# Side-chain recognition between a minibinder and PhnG

The target is PhnG, a protein of the phosphonate C-P lyase system, from Ferrovibrio.

Target sequence: MTAQATQTDPEIGARQRRLRLLARADRATLEAALAALPAPPEWRRLKQPETGLTMVRARAGGVGQRFNLGEMTVSRCVVALEGAGQSMGVGYVQGRDCRRAELVAVFDALSQDAAGAERIERLLIAPVERKLADERRTRAAKVAATRVDFFTLVRGGD

Starting binder sequence: GESDVERRMRELYEEARRRLKNPLLKAELLGFATFLMSFGDNEDDFRSFRDFARRLLEYDRRQ

Here is the predicted structure of the unmutated complex.
């Protein structure tokens, strides 16, 4: 007999995408999404929200040589939704905002069935992805304008 | 493609996930792996993940 209840592992890629985008949502965005849910979720903390340090490296400017930035402050939380299913969610975010980590975990848990995934995608994930894309375009335009201003300054000094 | 470090991290993640019994520890493994894969793909990030995975497996064994 095939066990149908254990399908979360085959969806790891989709869950990882959601977690990456949730981790980039600011607190106000997460709180607003929580307030916009048709019914307020209830959850319990399986691992209390807490802040710690981890060693990471990052790419400067998104490309090129990686630099050792030293220890990074990380907040983490694990929750289980109350009620049927008792989905378990995890939150790992940069910084000390333990509430963000908790809300990321809550939205991760809420997204683990098809209806929840669709609702949270529309309400939160797609908006966050769109905002990040807009920010990338604005940053790229600012960088391009800065480079043009540099060339203009150097040549205009003639 | 996938760098050697990225491949080794993914393989370690899959092995650790398979060995862990406690669903809470599986959730923590996924969260940290996803976090690290968002930032880096160097040997120090692999080492951090490996140490974390080892601690989770040891904790799981003691339960």

All structures and binding effects described here are computed, not measured, and may be mistaken.

## 1. Alanine in place of Asp45

Asp45, in the binder's third helix, only grazes Val56 and Arg57 in a target loop. Alanine in its place brings a large predicted gain over the starting design, and this variant becomes the incumbent.

Ala45 makes no lasting contact, but other binder residues gain some: Asp44 meets target Val56, Phe35 reaches target Val93, and Ser48 hydrogen-bonds to the backbone of target Met55. Removing a poorly engaged charge in favor of a good helix former may help this segment settle.

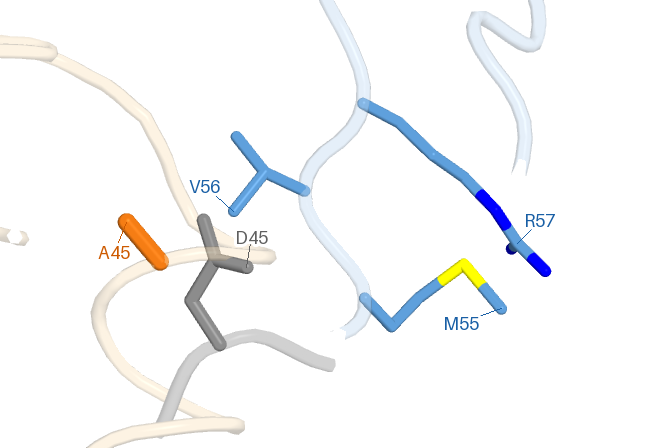
Alanine (orange) in place of binder Asp45 (gray), with target Met55, Val56 and Arg57 (blue). In every panel, a dashed line is a polar contact in that particular model; only those that persist from model to model count as bonds in the text.

## 2. Valine in place of Phe52

Further along the third helix, binder Phe52 brushes target Tyr92. With valine here, predicted affinity is lower than the incumbent's.

Val52 has no stable partner on the target. So faint an original contact hardly explains the loss; perhaps the ring supports the binder's own fold, or a beta-branched residue sits poorly in the helix.

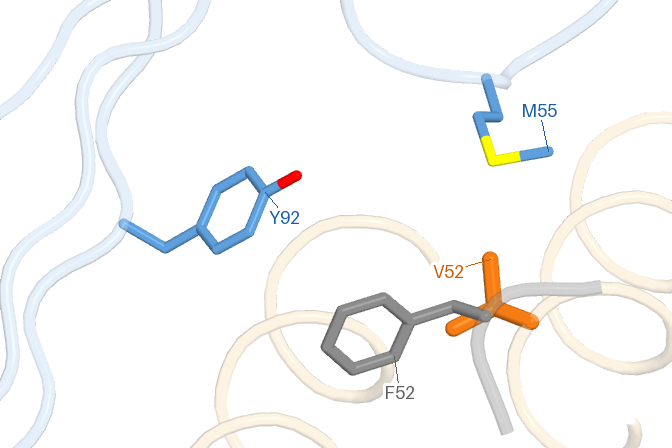
Valine in place of binder Phe52, with target Met55 and Tyr92.

## 3. Methionine in place of Ser48

The binder's Ser48 hydrogen-bonds to the backbone of Met55 in a target strand. Mutation to the longer, nonpolar methionine is predicted to be harmful.

Met48 lies against target Thr54 and Met55 without that bond, and binder Asp44 parts from target Val56. The added bulk probably disturbs the close approach of the third helix.

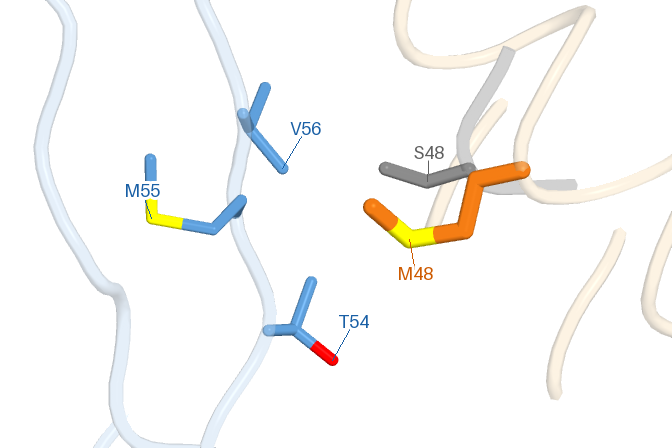
Methionine in place of binder Ser48, with target Thr54, Met55 and Val56.

## 4. Valine in place of Phe35

From the binder's second helix, Phe35 spreads across the target strand residues Met72, Val74, Tyr92, Val93 and Gln94. The valine variant shows a large predicted loss.

Val35 retains only Met72 and Tyr92, and neighboring binder Thr34 loses its hold on target Gln16. Valine is hydrophobic too, but seems too short to cover this broad patch.

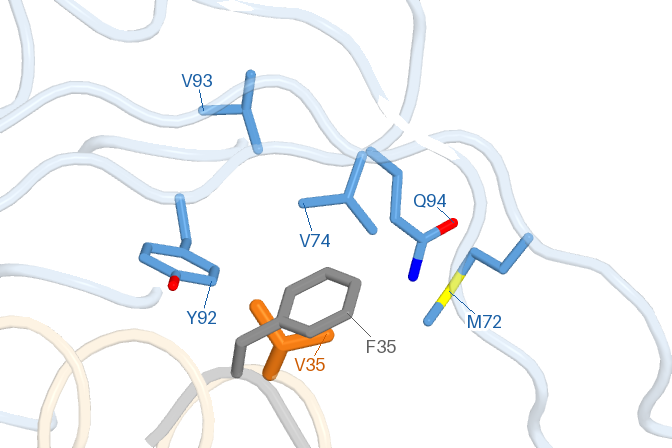
Valine in place of binder Phe35, with target Met72, Val74, Tyr92, Val93 and Gln94.

## 5. Leucine in place of Phe32

One helical turn earlier, binder Phe32 rests against target Tyr92. Leucine at this position gives a predicted loss.

Leu32 still meets Tyr92, and binder Arg17 gains a salt bridge to target Asp9, so the contacts alone do not account for the result. A flat aromatic ring may fit the tyrosine better than an aliphatic chain does.

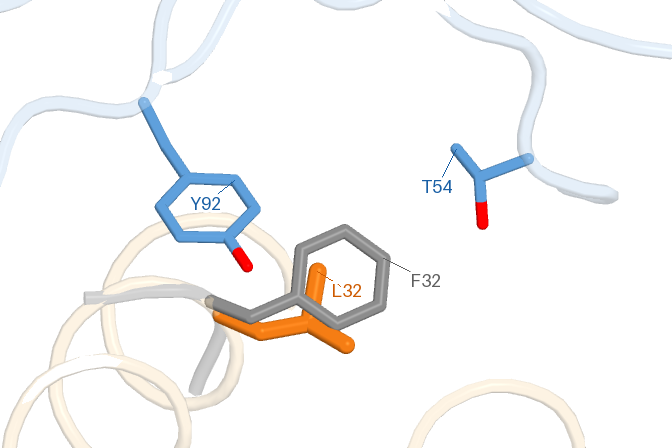
Leucine in place of binder Phe32, with target Thr54 and Tyr92.

## 6. Isoleucine in place of Phe52

This variant puts isoleucine, one carbon larger than valine, where binder Phe52 skims target Tyr92. Predicted affinity is much lower than the incumbent's.

Ile52 makes no persistent target contact, and binder Phe35 and Asp44 lose target Val93 and Val56, respectively. Both replacements at this position are beta-branched and lack a ring, which suggests an indirect effect through the binder's structure.

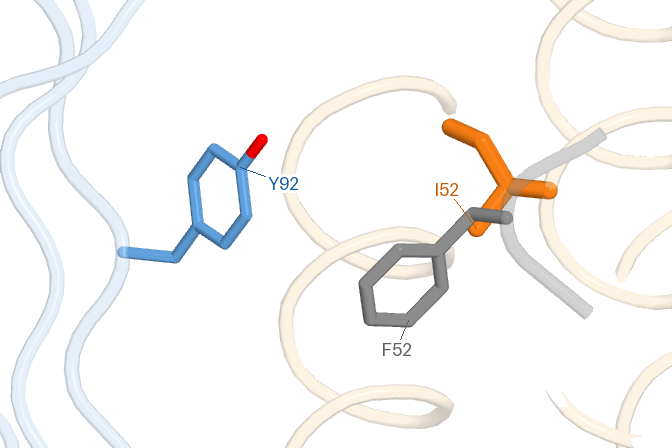
Isoleucine in place of binder Phe52, with target Tyr92.

## 7. Alanine in place of Glu28

Glu28, in the binder's second helix, lies along target Lys47 and forms a salt bridge with target Arg76. Shortening it to alanine is predicted to be very harmful.

Ala28 reaches neither partner and comes only marginally into contact with target Val90 and Tyr92. The likely cost is leaving a positively charged patch without its complementary carboxylate.

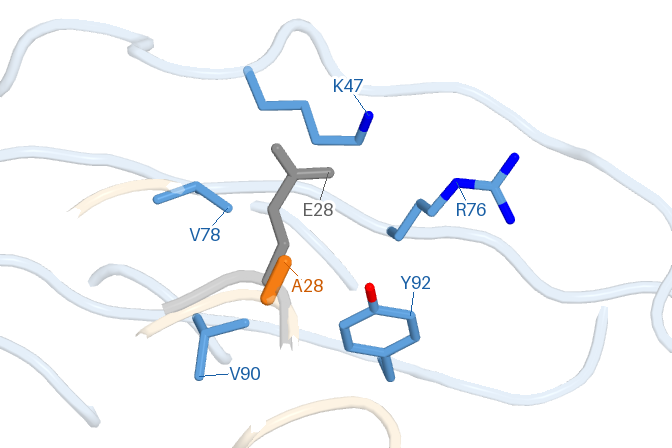
Alanine in place of binder Glu28, with target Lys47, Arg76, Val78, Val90 and Tyr92.

## 8. Serine in place of Thr34

Binder Thr34 faces a target helix, where it hydrogen-bonds to Gln16 and sits against both Gln16 and Arg20. Serine keeps the hydroxyl and omits the methyl group. The result is a large predicted loss.

Ser34 touches target Gln16 and Leu19, but the hydrogen bond is gone. Threonine's methyl plausibly fills space while holding the hydroxyl in a bonding orientation.

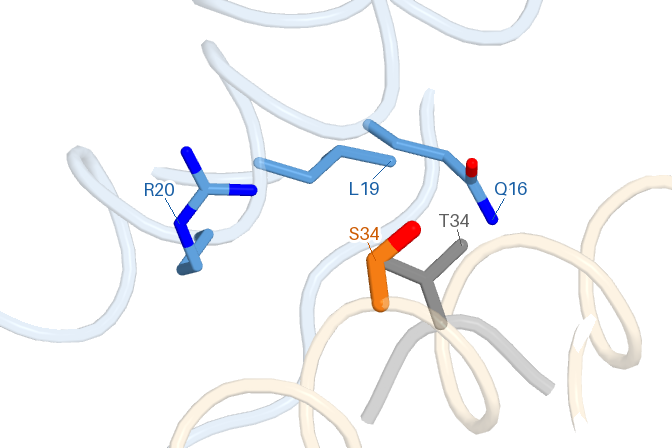
Serine in place of binder Thr34, with target Gln16, Leu19 and Arg20.

## 9. Lysine in place of Gly31

Gly31, in the binder's second helix, makes only glancing contact with target Val90 and Tyr92. With lysine there, predicted affinity is far lower.

The variant cannot be placed reliably on the target, so its contacts are unknown. Glycine probably lets the helix lie close to the target's strands, leaving no room for a long, charged side chain.

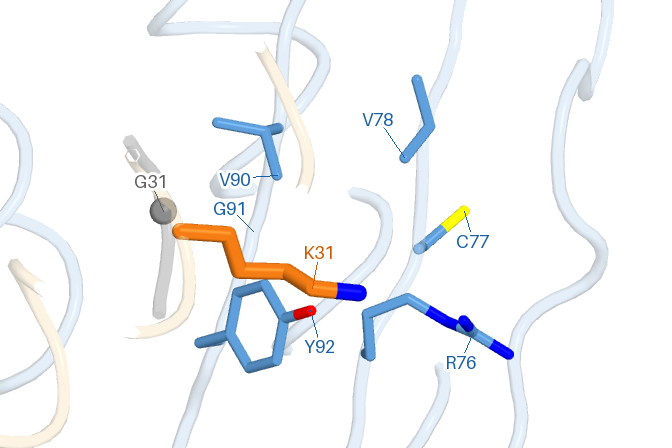
Lysine in place of binder Gly31, overlaid on the incumbent's pose, with target Arg76, Cys77, Val78, Val90, Gly91 and Tyr92.

## 10. Alanine in place of Ser48

This mutation removes the hydroxyl through which binder Ser48 bonds to the backbone of target Met55. It is predicted to be harmless, leaving the variant about level with the incumbent, which keeps its serine.

Ala48 lightly touches target Thr54 and Met55, and binder Arg47 comes near the like charge of target Arg57. Taken with the methionine variant, this suggests that small size matters more here than the hydrogen bond.

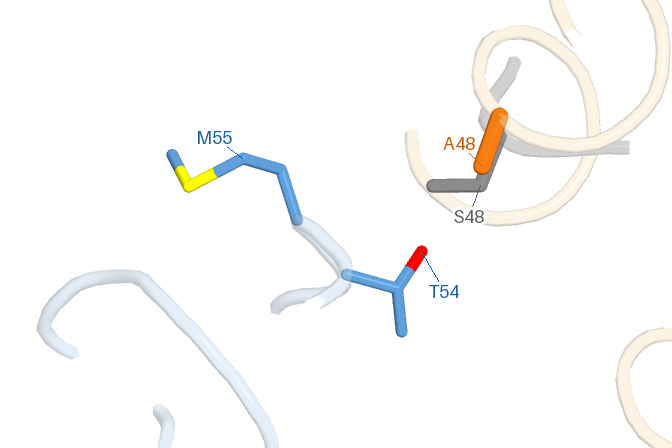
Alanine in place of binder Ser48, with target Thr54 and Met55.

## 11. Glutamate in place of Asp44

In the incumbent, Asp44 of the third helix leans on target Val56 and Arg57 and forms a salt bridge with target Arg66. Glutamate carries the same charge on a longer chain. Predicted affinity is essentially unchanged, and the incumbent stays.

Glu44 keeps the Val56 and Arg57 contacts without the bridge to Arg66, so that particular ion pair appears dispensable.

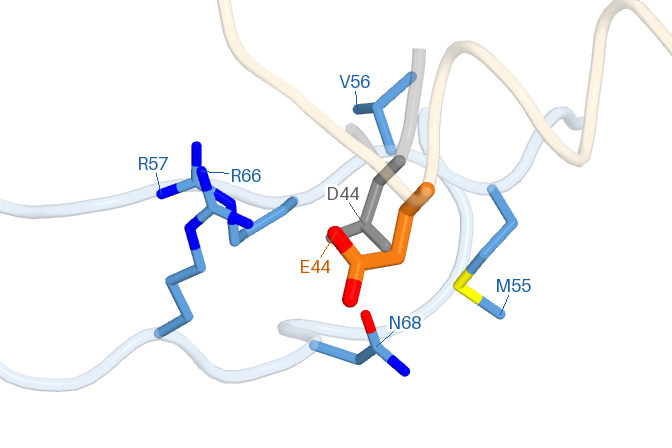
Glutamate in place of binder Asp44, with target Met55, Val56, Arg57, Arg66 and Asn68.

## 12. Glutamine in place of Asn42

Asn42, in the loop between the binder's second and third helices, hydrogen-bonds to the backbone of target Arg57. Lengthening it to glutamine produces a large predicted loss.

Gln42 finds no steady partner, and binder Asp44 loses target Val56. A backbone group has little freedom to follow a moving partner, so the extra methylene probably carries the amide out of position.

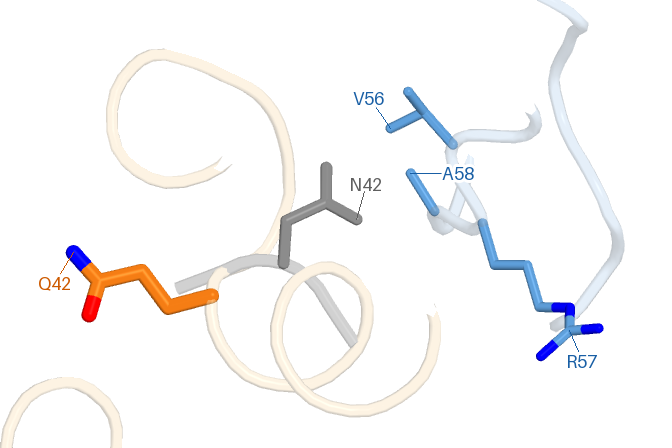
Glutamine in place of binder Asn42, with target Val56, Arg57 and Ala58.

## 13. Tryptophan in place of Asn42

Here a large aromatic group replaces the binder amide that bonds to the backbone of target Arg57. The mutation is predicted to be strongly harmful.

Trp42 lies on target Val56 and Ala58, but the hydrogen bond disappears and the binder shifts, losing contacts as distant as that of its Arg17 with target Ile12. Added nonpolar surface apparently cannot replace asparagine's compact polar fit.

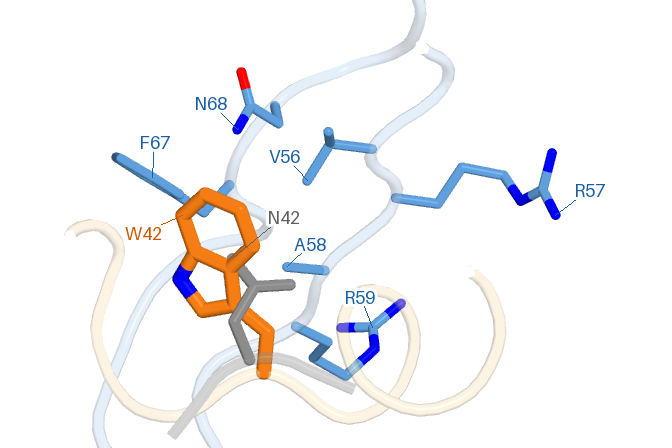
Tryptophan in place of binder Asn42, with target Val56, Arg57, Ala58, Arg59, Phe67 and Asn68.

## 14. Tyrosine in place of Glu28

Binder Glu28, the partner of target Lys47 and Arg76, becomes a neutral aromatic residue. This variant's predicted affinity is much lower than the incumbent's.

Tyr28 rests against target Arg76 and Val78 but cannot form a salt bridge. Since small and large neutral replacements both fare poorly, the negative charge is probably what this site favors.

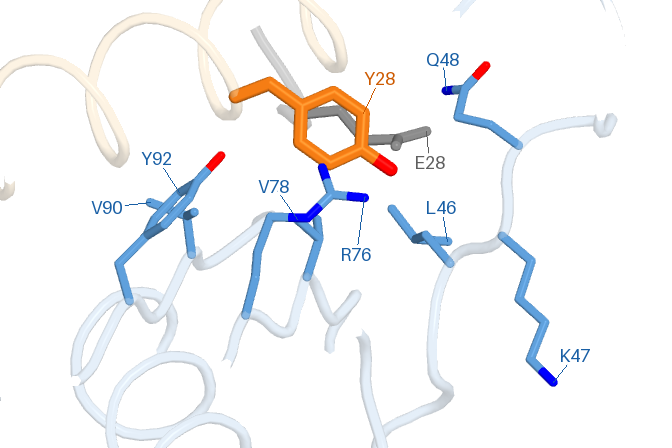
Tyrosine in place of binder Glu28, with target residues including Lys47, Arg76, Val78 and Tyr92.

## 15. Alanine in place of Leu30

Leu30 extends from the binder's second helix to Arg15, Gln16 and Leu19 on a target helix. A large predicted loss follows its mutation to alanine.

No dependable bound arrangement emerges for this variant. Leucine may act as an anchor, covering target Leu19 and the nonpolar stems of the two polar residues in a way a methyl group cannot.

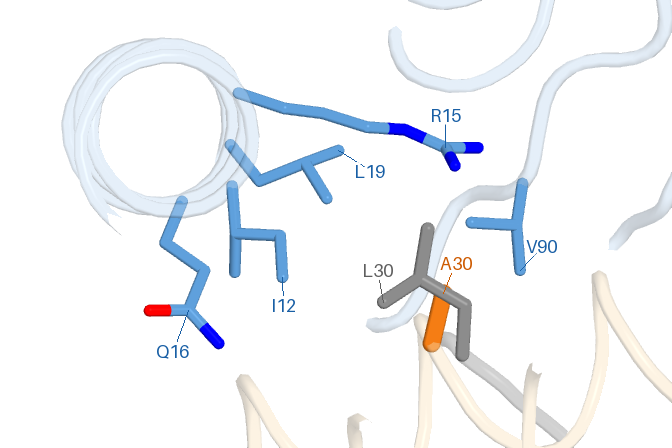
Alanine in place of binder Leu30, with target Ile12, Arg15, Gln16, Leu19 and Val90.

## 16. Isoleucine in place of Phe39

Late in the binder's second helix, Phe39 spans target Val56 and Met72. Isoleucine here is predicted to be very harmful.

Ile39 holds only Met72, and other binder residues lose contacts with target Ile12, Val56 and Val93. Linking the target's loop to its strand seems to require the reach of the ring as well as its hydrophobicity.

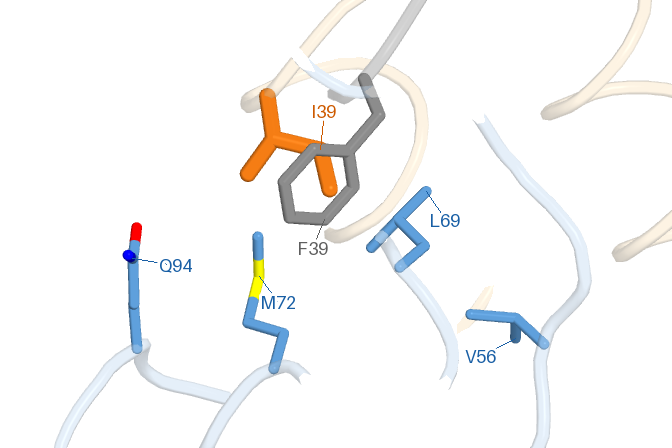
Isoleucine in place of binder Phe39, with target Val56, Leu69, Met72 and Gln94.

## 17. Aspartate in place of Phe39

This variant sets a short, acidic side chain where binder Phe39 meets target Val56 and Met72. The predicted loss is large.

Asp39 scarcely reaches Met72 and misses Val56. Like isoleucine it lacks the ring's span, and its charge is probably ill suited to these nonpolar neighbors.

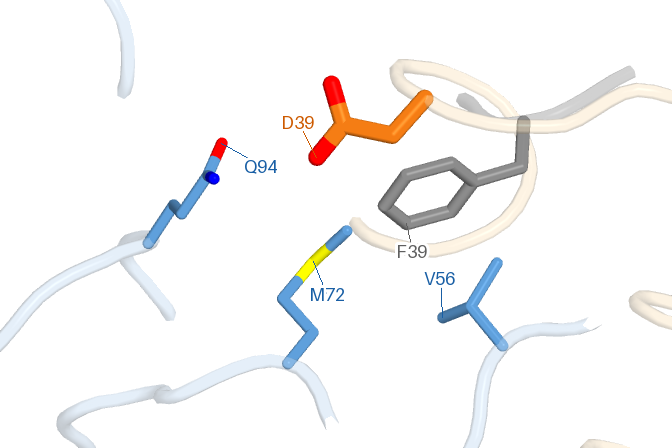
Aspartate in place of binder Phe39, with target Val56, Met72 and Gln94.

## 18. Valine in place of Leu24

Early in the binder's second helix, Leu24 contacts the target strand residues Lys47, Val78 and Met88. The smaller valine is predicted to be helpful, and this variant becomes the incumbent.

Val24 keeps Lys47 and Met88 and trades Val78 for target Leu46. Binder Pro23 gains target Met88, and binder Glu28 gains a backbone hydrogen bond with target Tyr92, so the shorter side chain may let the helix seat more closely. Binder Phe35 loses target Val93, as it does in several disfavored variants, which suggests that this contact is not decisive.

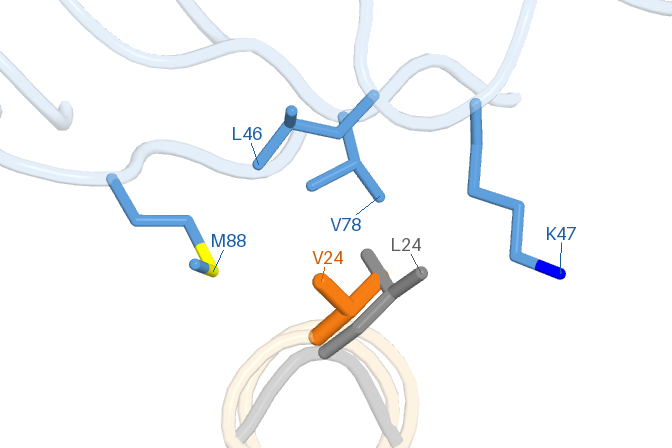
Valine in place of binder Leu24, with target Leu46, Lys47, Val78 and Met88.

## The resulting design and the preferences of PhnG

The best design carries alanine in place of Asp45 and valine in place of Leu24. Its predicted affinity is far higher than that of the starting design, and its interface is modelled with confidence.

Final binder sequence: GESDVERRMRELYEEARRRLKNPVLKAELLGFATFLMSFGDNEDAFRSFRDFARRLLEYDRRQ

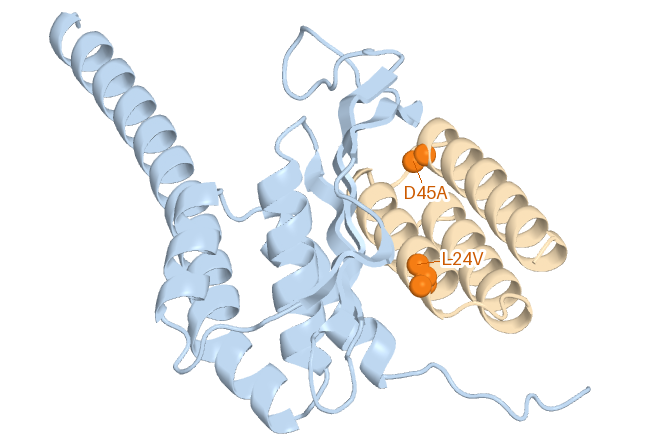
The final complex, with the target in pale blue, the binder in pale orange and the side chains that differ from the start as orange spheres.

The predictions favor a binder whose second helix carries most of the interface. Its phenylalanines at positions 32, 35 and 39 cover the target surface around Tyr92, Met72 and Val56, and every smaller replacement tried gives a predicted loss. Binder Leu30 and Thr34 engage the target helix around Gln16, one with hydrophobic bulk and the other with a well-oriented hydroxyl. Binder Glu28 supplies negative charge beside target Lys47 and Arg76. Glycine is preferred to lysine at binder position 31, and valine to leucine at 24.

Along the target stretch from Met55 to Arg57, the predictions favor a binder with asparagine at 42 for its backbone hydrogen bond, either acidic residue at 44, alanine over aspartate at 45, and a small side chain at 48. They disfavor added bulk at binder positions 31, 42 and 48, a neutral residue at 28, and beta-branched replacements for Phe52, even though that ring has little contact with the target.